Target, a glutaredoxin family protein from Actinomycetes: MGNVSATQKTPVVTLMTRAGCPSCATAQTALEAILADYGLTLQVHDVDQLAGDGDPQPRAEYGDRVPVILLDGAEHGYWEVDEDRLRADLHARR

Starting nanobody, numbered sequentially along its chain: QVQLVESGGGLVQAGGSLRLSCAASGFTFSDYDVHWYRQAPGKEREWVAAIKSSNGNTHYADSVKGRFTISRDNAKNTVYLQMNSLKPEDTAVYYCNVVEFGEGTPGEKYWGQGTQVTVSS

Predicted starting complex, target first:
């Protein structure tokens, strides 16, 4: 794998979540541990909070199938964290 | 060439039933998670149900639990959505998709063209 260009932006990893979701808590813990190795902070969005703030689309898309993981705004996985695939994708971007 | 074709939509009275089909060509469904989504006019697309490739486990949106059943027939390379106790709010275009996860890229989704379901009161 070659180096990426100097114009590459810092990757953004997002977790779509809800309160009272044990699998979401598990995914968050796993993602935070992985992202720490890359100096990245996990972005966590509660879909009910977003709907209450006037943005209901994430709840419609993700709310009944959380946890959902996004990488740079694109769906990367859901329910379980695929650590090997996520690390490979993060490494290629940094 | 990958193609997904939905069928089985139509007009039905509230309380009725329909069975939607999603047939795949160009790939084998058994290797992929399959999802159903729907979109009503003027509303955001919403997730409805899924079936996992690895273990066959099924998942449903709260609004359809107990009324809809997703299933897979690997011999026919087809996924079904059995919709019972239909309500007017189930009126939408229903889409199936598959999610393919590969190294180096986010999960790739392939979509069908959709099938219209209309539930009259």
């Amino acid at each position: 794998m070659g180096n990426v260009s100097a114009t590459q932006k810092t990757p953004v990893v997002t977790l779509m979540t809800r309160a009272g979701c044990p699998s979401c808590a598990t995914a968050q813990t796993a993602l935070e541990a992985i992202l720490a190795d890359y100096g990245l902070t996990l972005q966590v969005h509660d879909v009910d909070q977003l709907a209450g703030d006037g943005d209901p689309q994430p709840r419609a898309e993700y709310g009944d199938r959380v946890p959902v993981i996004l990488l740079d705004g694109a769906e990367h996985g859901y329910w379980e964290v695929d650590e090997d695939r996520l690390r490979a994708d993060l490494h290629a971007r940094r | 060439q990958v193609q997904l074709v939905e069928s089985g939509g139509g007009l039905v009275q509230a309380g009725g039933s329909l069975r939607l089909s999603c047939a795949a060509s160009g790939f084998t469904f058994s290797d992929y998670d399959v999802h159903w989504y729907r979109q009503a006019p003027g509303k955001e697309r919403e997730w409805v149900a899924a079936i996992k490739s690895s273990n066959g486990n099924t998942h449903y949106a709260d609004s359809v639990k107990g009324r809809f059943t997703i299933s897979r027939d690997n011999a026919k390379n087809t996924v079904y959505l059995q919709m019972n106790s239909l309500k007017p709010e189930d009126t939408a275009v229903y889409y199936c998709n598959v999610v393919e996860f590969g190294e180096g890229t986010p999960g790739e989704k392939y979509w069908g063209q959709g099938t219209q379901v209309t539930v009259s009161s």

The site comprised the target's strand from Glu75 to Tyr78, loop residues Asp64, Arg65, Trp79 and Glu80, and a helix carrying Arg85, Ala88 and Asp89. The binder's CDR1 met Tyr78, CDR2 met Trp79, and CDR3 ran across the strand and helix. All structures and outcomes were computed, with each change judged from a predicted complex and nothing measured.

Each variant was built on the template, meaning the best design up to that point, and compared with it. Substitutions were always in the binder.

Glycine 102 to alanine with glycine 107 to serine, both in CDR3, ranked about level and was not kept. Ala102 only grazed target Arg85, as glycine had. Ser107 retained the backbone hydrogen bond to target Glu75 and added another, while the binder's framework Tyr37 lost its bonds to target Glu61 and Arg65. The gains and losses may have cancelled.

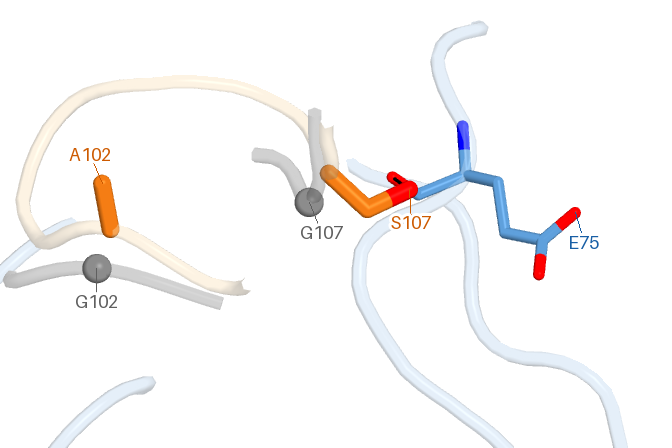
Glycine 107 to serine and glycine 102 to alanine with target Glu75, showing old side chains in gray, new ones in orange and target residues in blue. These views use one predicted model apiece and draw its polar contacts as dashes; some don't hold up in repeat predictions, and the text doesn't count them.

Glycine 102 to aspartate with glycine 107 to serine ranked far worse, and no reliable binding pose emerged. Only position 102 differed from the previous variant, which implicated the aspartate. Its charge may have been unwelcome near the target's acidic residues.

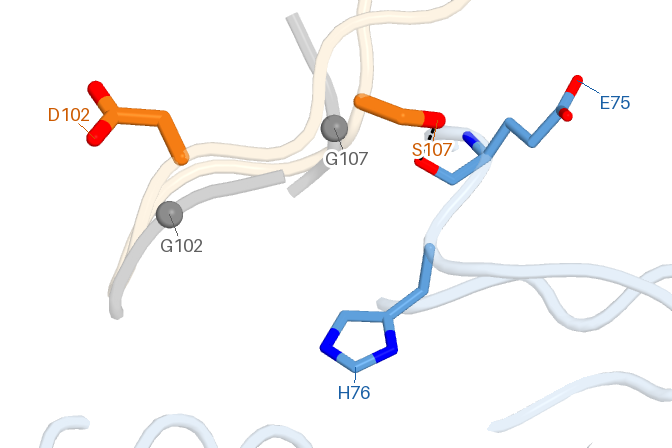
Glycine 107 to serine and glycine 102 to aspartate, with target Glu75 and His76.

Histidine 35 to tyrosine with phenylalanine 101 to tyrosine came out far behind in the prediction, with the binder's placement uncertain. His35 in CDR1 had hydrogen-bonded to target Tyr78, and Phe101 in CDR3 had lain against target His76, Gly77, Tyr78 and Arg85. Either larger ring might have crowded this patch.

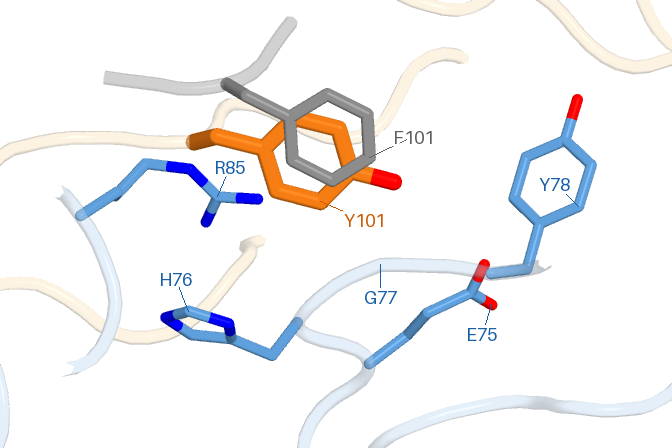
Phenylalanine 101 to tyrosine, with target Glu75 to Tyr78 and Arg85.

Phenylalanine 101 to leucine with glycine 102 to methionine was predicted to bind much more weakly and gave no dependable complex. Leucine lacked the flat ring that had covered the target's strand, a plausible cause, although methionine's part could not be separated.

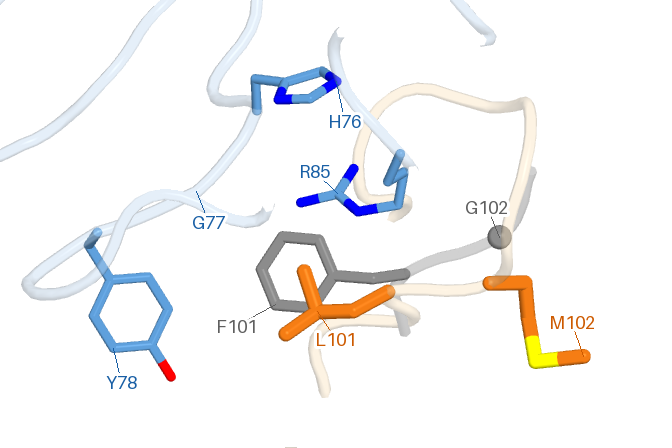
Phenylalanine 101 to leucine and glycine 102 to methionine, with target His76, Gly77, Tyr78 and Arg85.

Histidine 35 to leucine with threonine 105 to tyrosine also ranked much worse, leaving the pose unresolved. Leucine could not reproduce the histidine's hydrogen bond to target Tyr78. Thr105 in CDR3 had bonded to target Asp89 through its backbone, an arrangement a bulky ring might have disturbed.

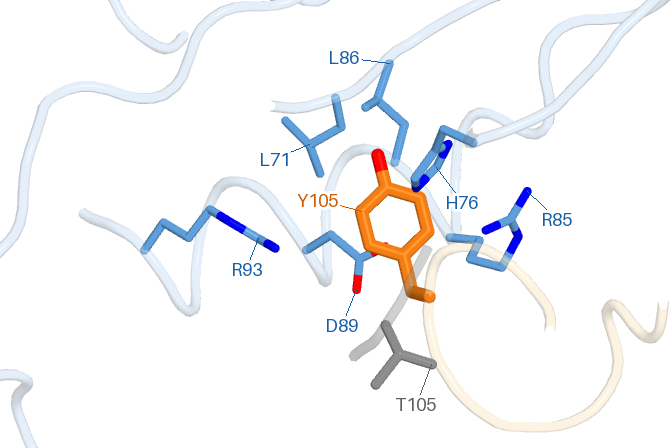
Threonine 105 to tyrosine laid onto the template's pose, with target Leu71, His76, Arg85, Leu86, Asp89 and Arg93.

Aspartate 33 to leucine with lysine 109 to arginine fell far behind in the prediction, without a credible docked structure. Asp33 in CDR1 had hydrogen-bonded to target Tyr78, which a leucine side chain could not do. Lys109 in CDR3 had formed salt bridges with target Glu61 and Glu75, and arginine kept the charge but changed its shape.

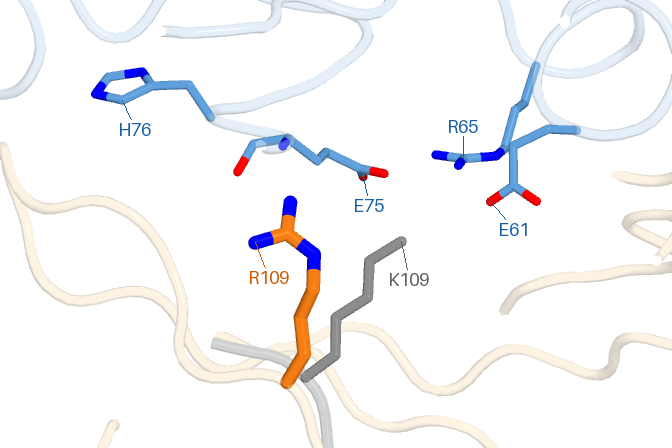
Lysine 109 to arginine laid onto the template's pose, with target Glu61, Arg65, Glu75 and His76.

Glycine 102 to leucine with glycine 107 to alanine ranked better and became the template. The backbones of Leu102 and Thr105 now hydrogen-bonded to target Arg85, and Ala107 preserved the backbone bond to target Glu75. Binder Ala50 gained contact with target Trp79, although Tyr37 and Lys109 lost their bonds to target Glu61. Replacing flexible glycines may have steadied CDR3 in a useful shape.

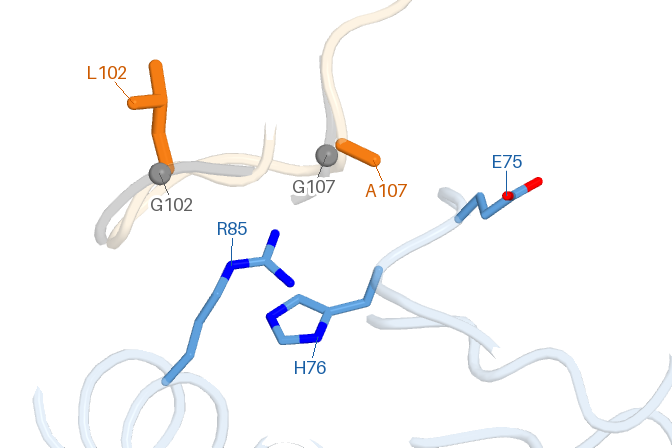
Glycine 107 to alanine and glycine 102 to leucine, with target Glu75, His76 and Arg85.

Leucine 102 to aspartate with glycine 104 to threonine was predicted to bind far worse. Thr104 kept the backbone bond to target Asp89, but positions 102 and 105 lost theirs to target Arg85, as did Ala107 to target Glu75. Asp102 sat at the fringe of target Asp89, so repulsion may have shifted the loop.

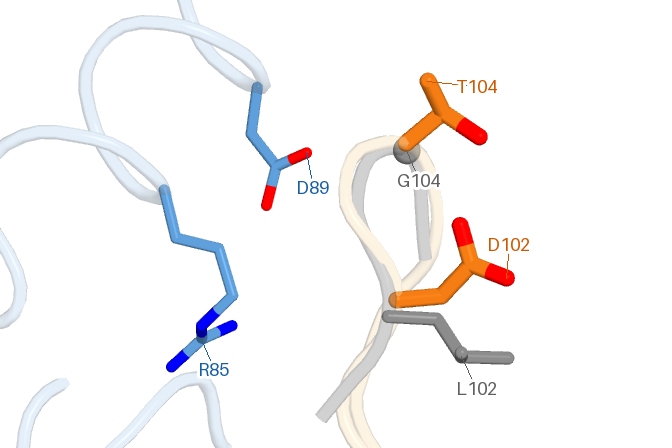
Glycine 104 to threonine and leucine 102 to aspartate, with target Arg85 and Asp89.

Asparagine 55 to leucine with histidine 59 to tyrosine, both in CDR2, ranked much worse. Position 55 lost its faint contact with target Glu80, while Tyr59 rested against target Trp79 as histidine had. These small changes did not explain so large a drop.

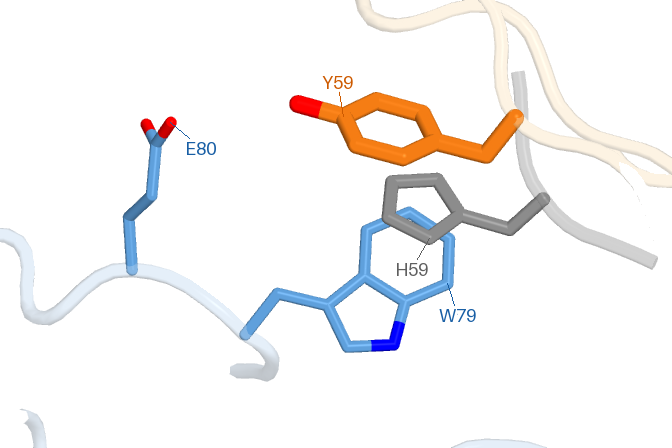
Histidine 59 to tyrosine, with target Trp79 and Glu80.

Valine 34 to proline with glutamate 103 to isoleucine came out ahead in the prediction, and both were carried forward. Glu103 in CDR3 had only skimmed the target's helix, whereas Ile103 settled against its Ala88. Trading an acid near target Asp89 for nonpolar packing plausibly helped. Position 34 in CDR1 made no stable contact before or after, so any effect of proline was probably indirect. Binder Asn55 also gained a hydrogen bond to target Glu80.

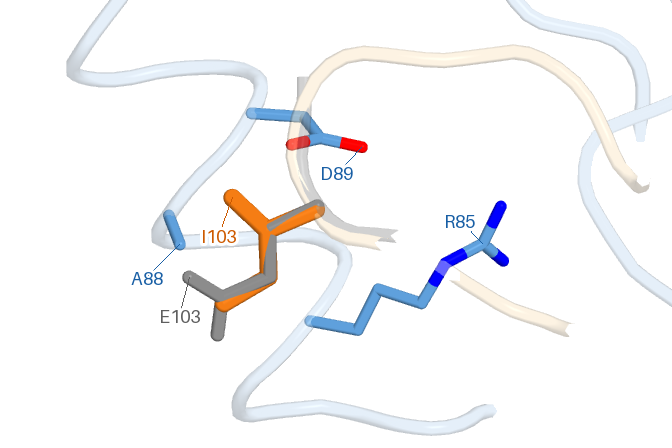
Glutamate 103 to isoleucine, with target Arg85, Ala88 and Asp89.

Aspartate 33 to phenylalanine with histidine 35 to valine was predicted to bind much more weakly, and the binder found no convincing position. Both side chains that had hydrogen-bonded to target Tyr78 became nonpolar, suggesting that hydrophobic contact was a poor replacement there.

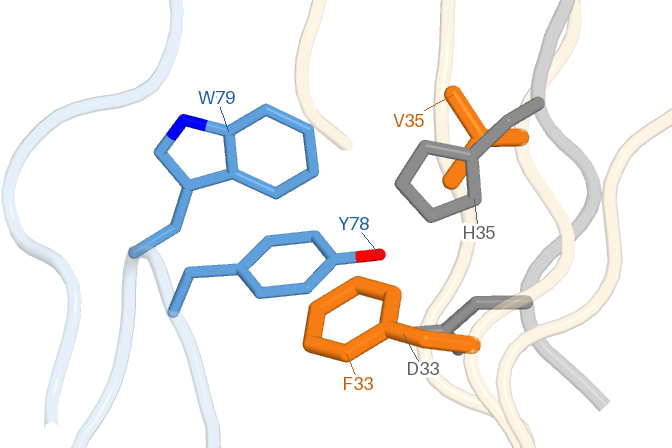
Aspartate 33 to phenylalanine and histidine 35 to valine, with target Tyr78 and Trp79.

Phenylalanine 101 to isoleucine with isoleucine 103 to threonine ranked far worse. Ile101 still met target Arg85 but no longer reached Tyr78, and the smaller, more polar Thr103 gave up the packing against target Ala88. Nonpolar contact thus shrank on both strand and helix, a likely reason for the drop.

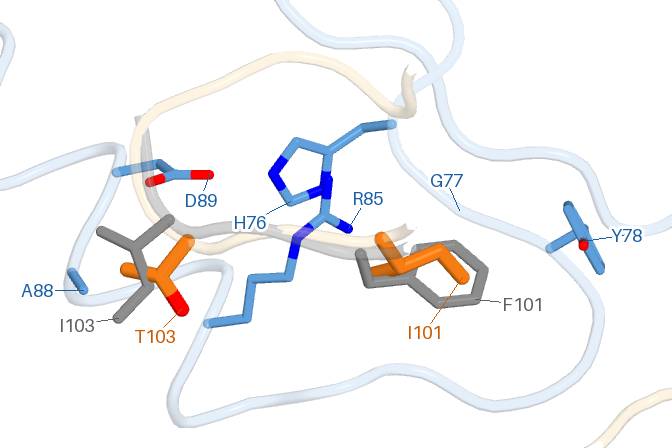
Phenylalanine 101 to isoleucine and isoleucine 103 to threonine, with target His76, Gly77, Tyr78, Arg85, Ala88 and Asp89.

Alanine 50 to lysine with proline 106 to glutamine came out far behind in the prediction, with no trustworthy pose. Ala50 in CDR2 had sat at the edge of target Trp79, perhaps with little room for a long, charged side chain. Pro106 had leaned on target Ala74 and may also have braced CDR3.

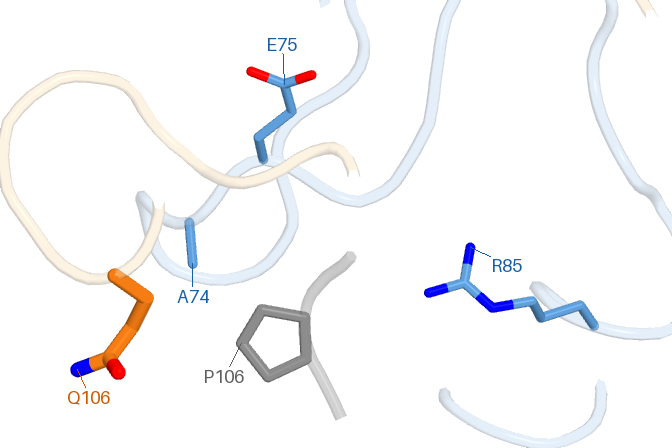
Proline 106 to glutamine laid onto the template's pose, with target Ala74, Glu75 and Arg85.

Aspartate 33 to glutamate with asparagine 55 to phenylalanine was predicted to bind far worse. Glu33 kept both the hydrogen bond and the packing with target Tyr78, but Phe55 could not maintain the bond to target Glu80. That was the visible loss, though the longer acid may have had its own cost.

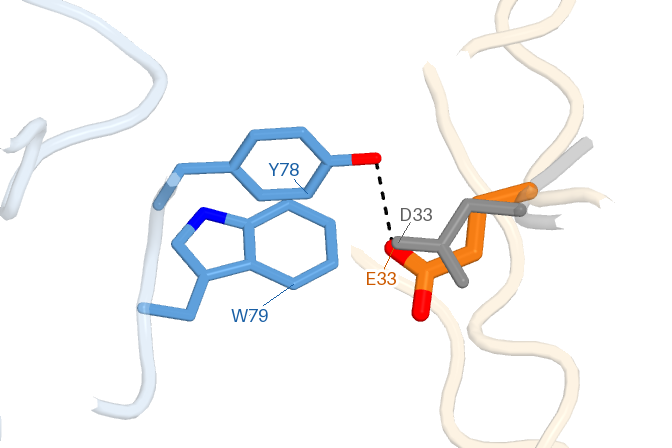
Aspartate 33 to glutamate, with target Tyr78 and Trp79.

Phenylalanine 101 to tyrosine with leucine 102 to glycine ranked much worse. Tyr101 stayed against target Arg85 but left Tyr78, and Gly102 lost the backbone bond to Arg85. Binder Val99 and Ile103 also came away from target Tyr78 and Ala88 respectively, consistent with a loosened CDR3.

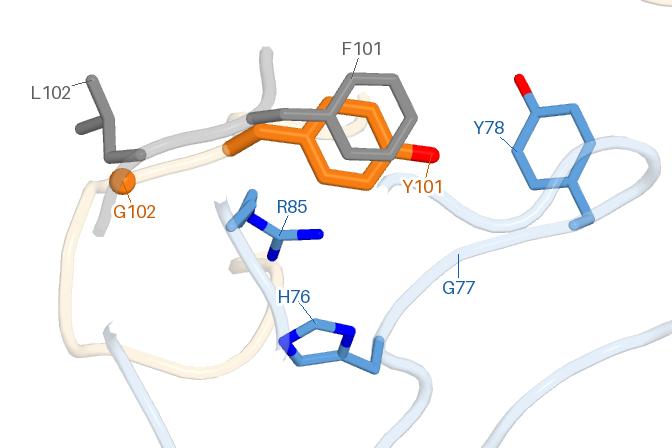
Phenylalanine 101 to tyrosine and leucine 102 to glycine, with target His76, Gly77, Tyr78 and Arg85.

Glutamate 100 to arginine with threonine 105 to arginine, both in CDR3, was predicted to bind more tightly and became the template. Neither arginine held a lasting contact, and positions 102 and 105 lost their backbone bonds to target Arg85. However, binder Phe101 spread onto target Glu75 and His76, and Lys52 reached target Tyr78. The added positive charge may have suited this acidic surface, but the contacts left the cause open.

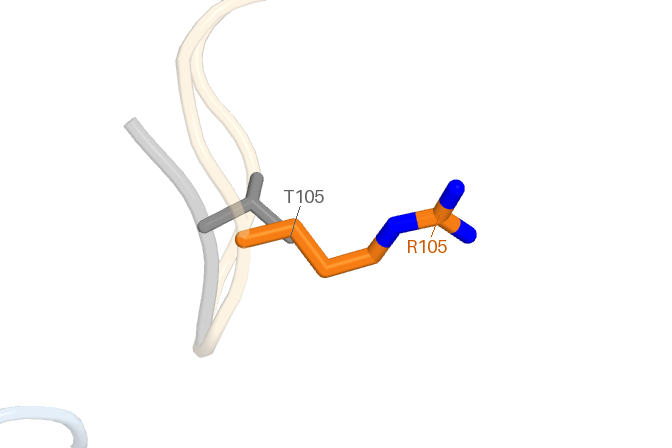
Threonine 105 to arginine, with no target residue near enough to be drawn.

Aspartate 33 to leucine with histidine 59 to tyrosine ranked far worse and yielded no reliable complex. Leucine again removed a hydrogen-bonding partner for target Tyr78, and tyrosine enlarged the ring that had met target Trp79. Both substitutions had appeared in earlier poorly ranked variants, but neither was tested alone.

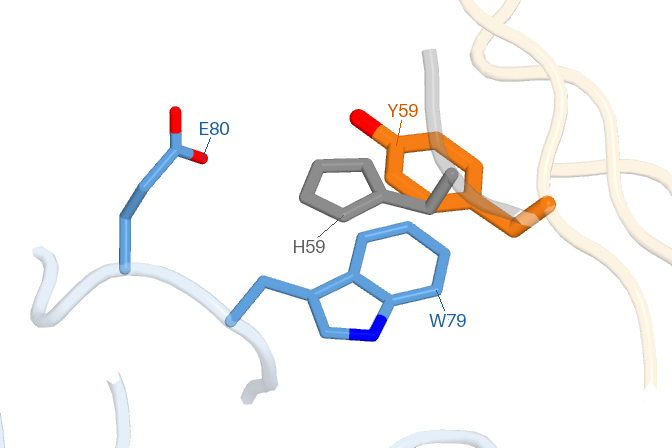
Histidine 59 to tyrosine, with target Trp79 and Glu80.

Phenylalanine 101 to tyrosine with leucine 102 to valine came out far behind in the prediction. Tyr101 kept the ring's packing and added a hydrogen bond to target Glu75, while Val102, like leucine, only brushed the helix. Binder Lys52 gained a bond to the backbone of target Tyr78, but Asn55 lost its bond to target Glu80 and Lys109 came near the like-charged target Arg65. These mixed changes only partly explained the result.

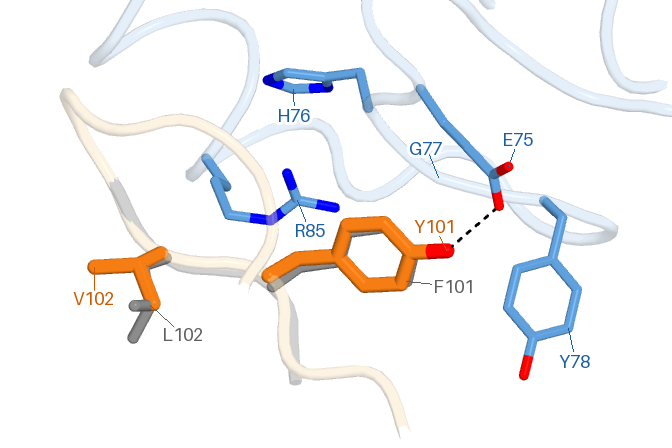
Phenylalanine 101 to tyrosine and leucine 102 to valine, with target Glu75 to Tyr78 and Arg85.

The best design carried Pro34, Arg100, Leu102, Ile103, Arg105 and Ala107. It ranked far better than the start, and its interface was predicted with confidence.

Final nanobody: QVQLVESGGGLVQAGGSLRLSCAASGFTFSDYDPHWYRQAPGKEREWVAAIKSSNGNTHYADSVKGRFTISRDNAKNTVYLQMNSLKPEDTAVYYCNVVRFLIGRPAEKYWGQGTQVTVSS

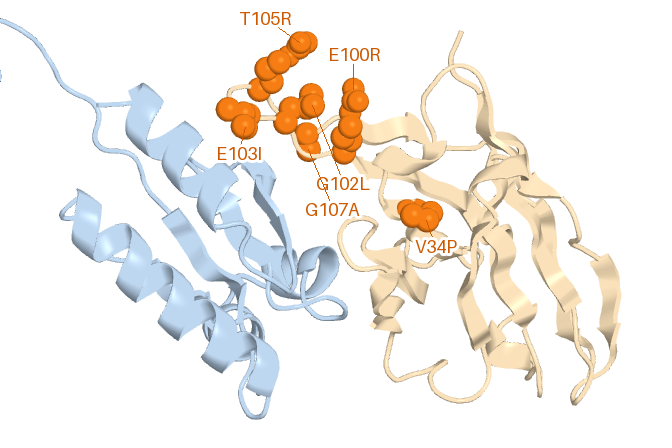
The whole final complex, with the target in pale blue, the binder in pale orange and side chains that differ from the start as orange spheres.

Because substitutions came in pairs, most preferences were inferred. The predictions favored short polar partners for target Tyr78, namely Asp33 and His35, and a phenylalanine at 101 spanning the target's strand and Arg85. Around target Trp79 they favored retaining the binder's Trp47, Ala50, Lys52 and His59, with Asn55 bonding to target Glu80 and Lys109 pairing with target Glu75. Toward the helix they favored leucine at 102, a nonpolar Ile103 against target Ala88, and Gly104 offering its backbone to target Asp89, with positive charge nearby at 100 and 105. The predictions argued against aspartate at 102, nonpolar side chains at 33 or 55, tyrosine at 59, and every tested replacement of His35 or Phe101.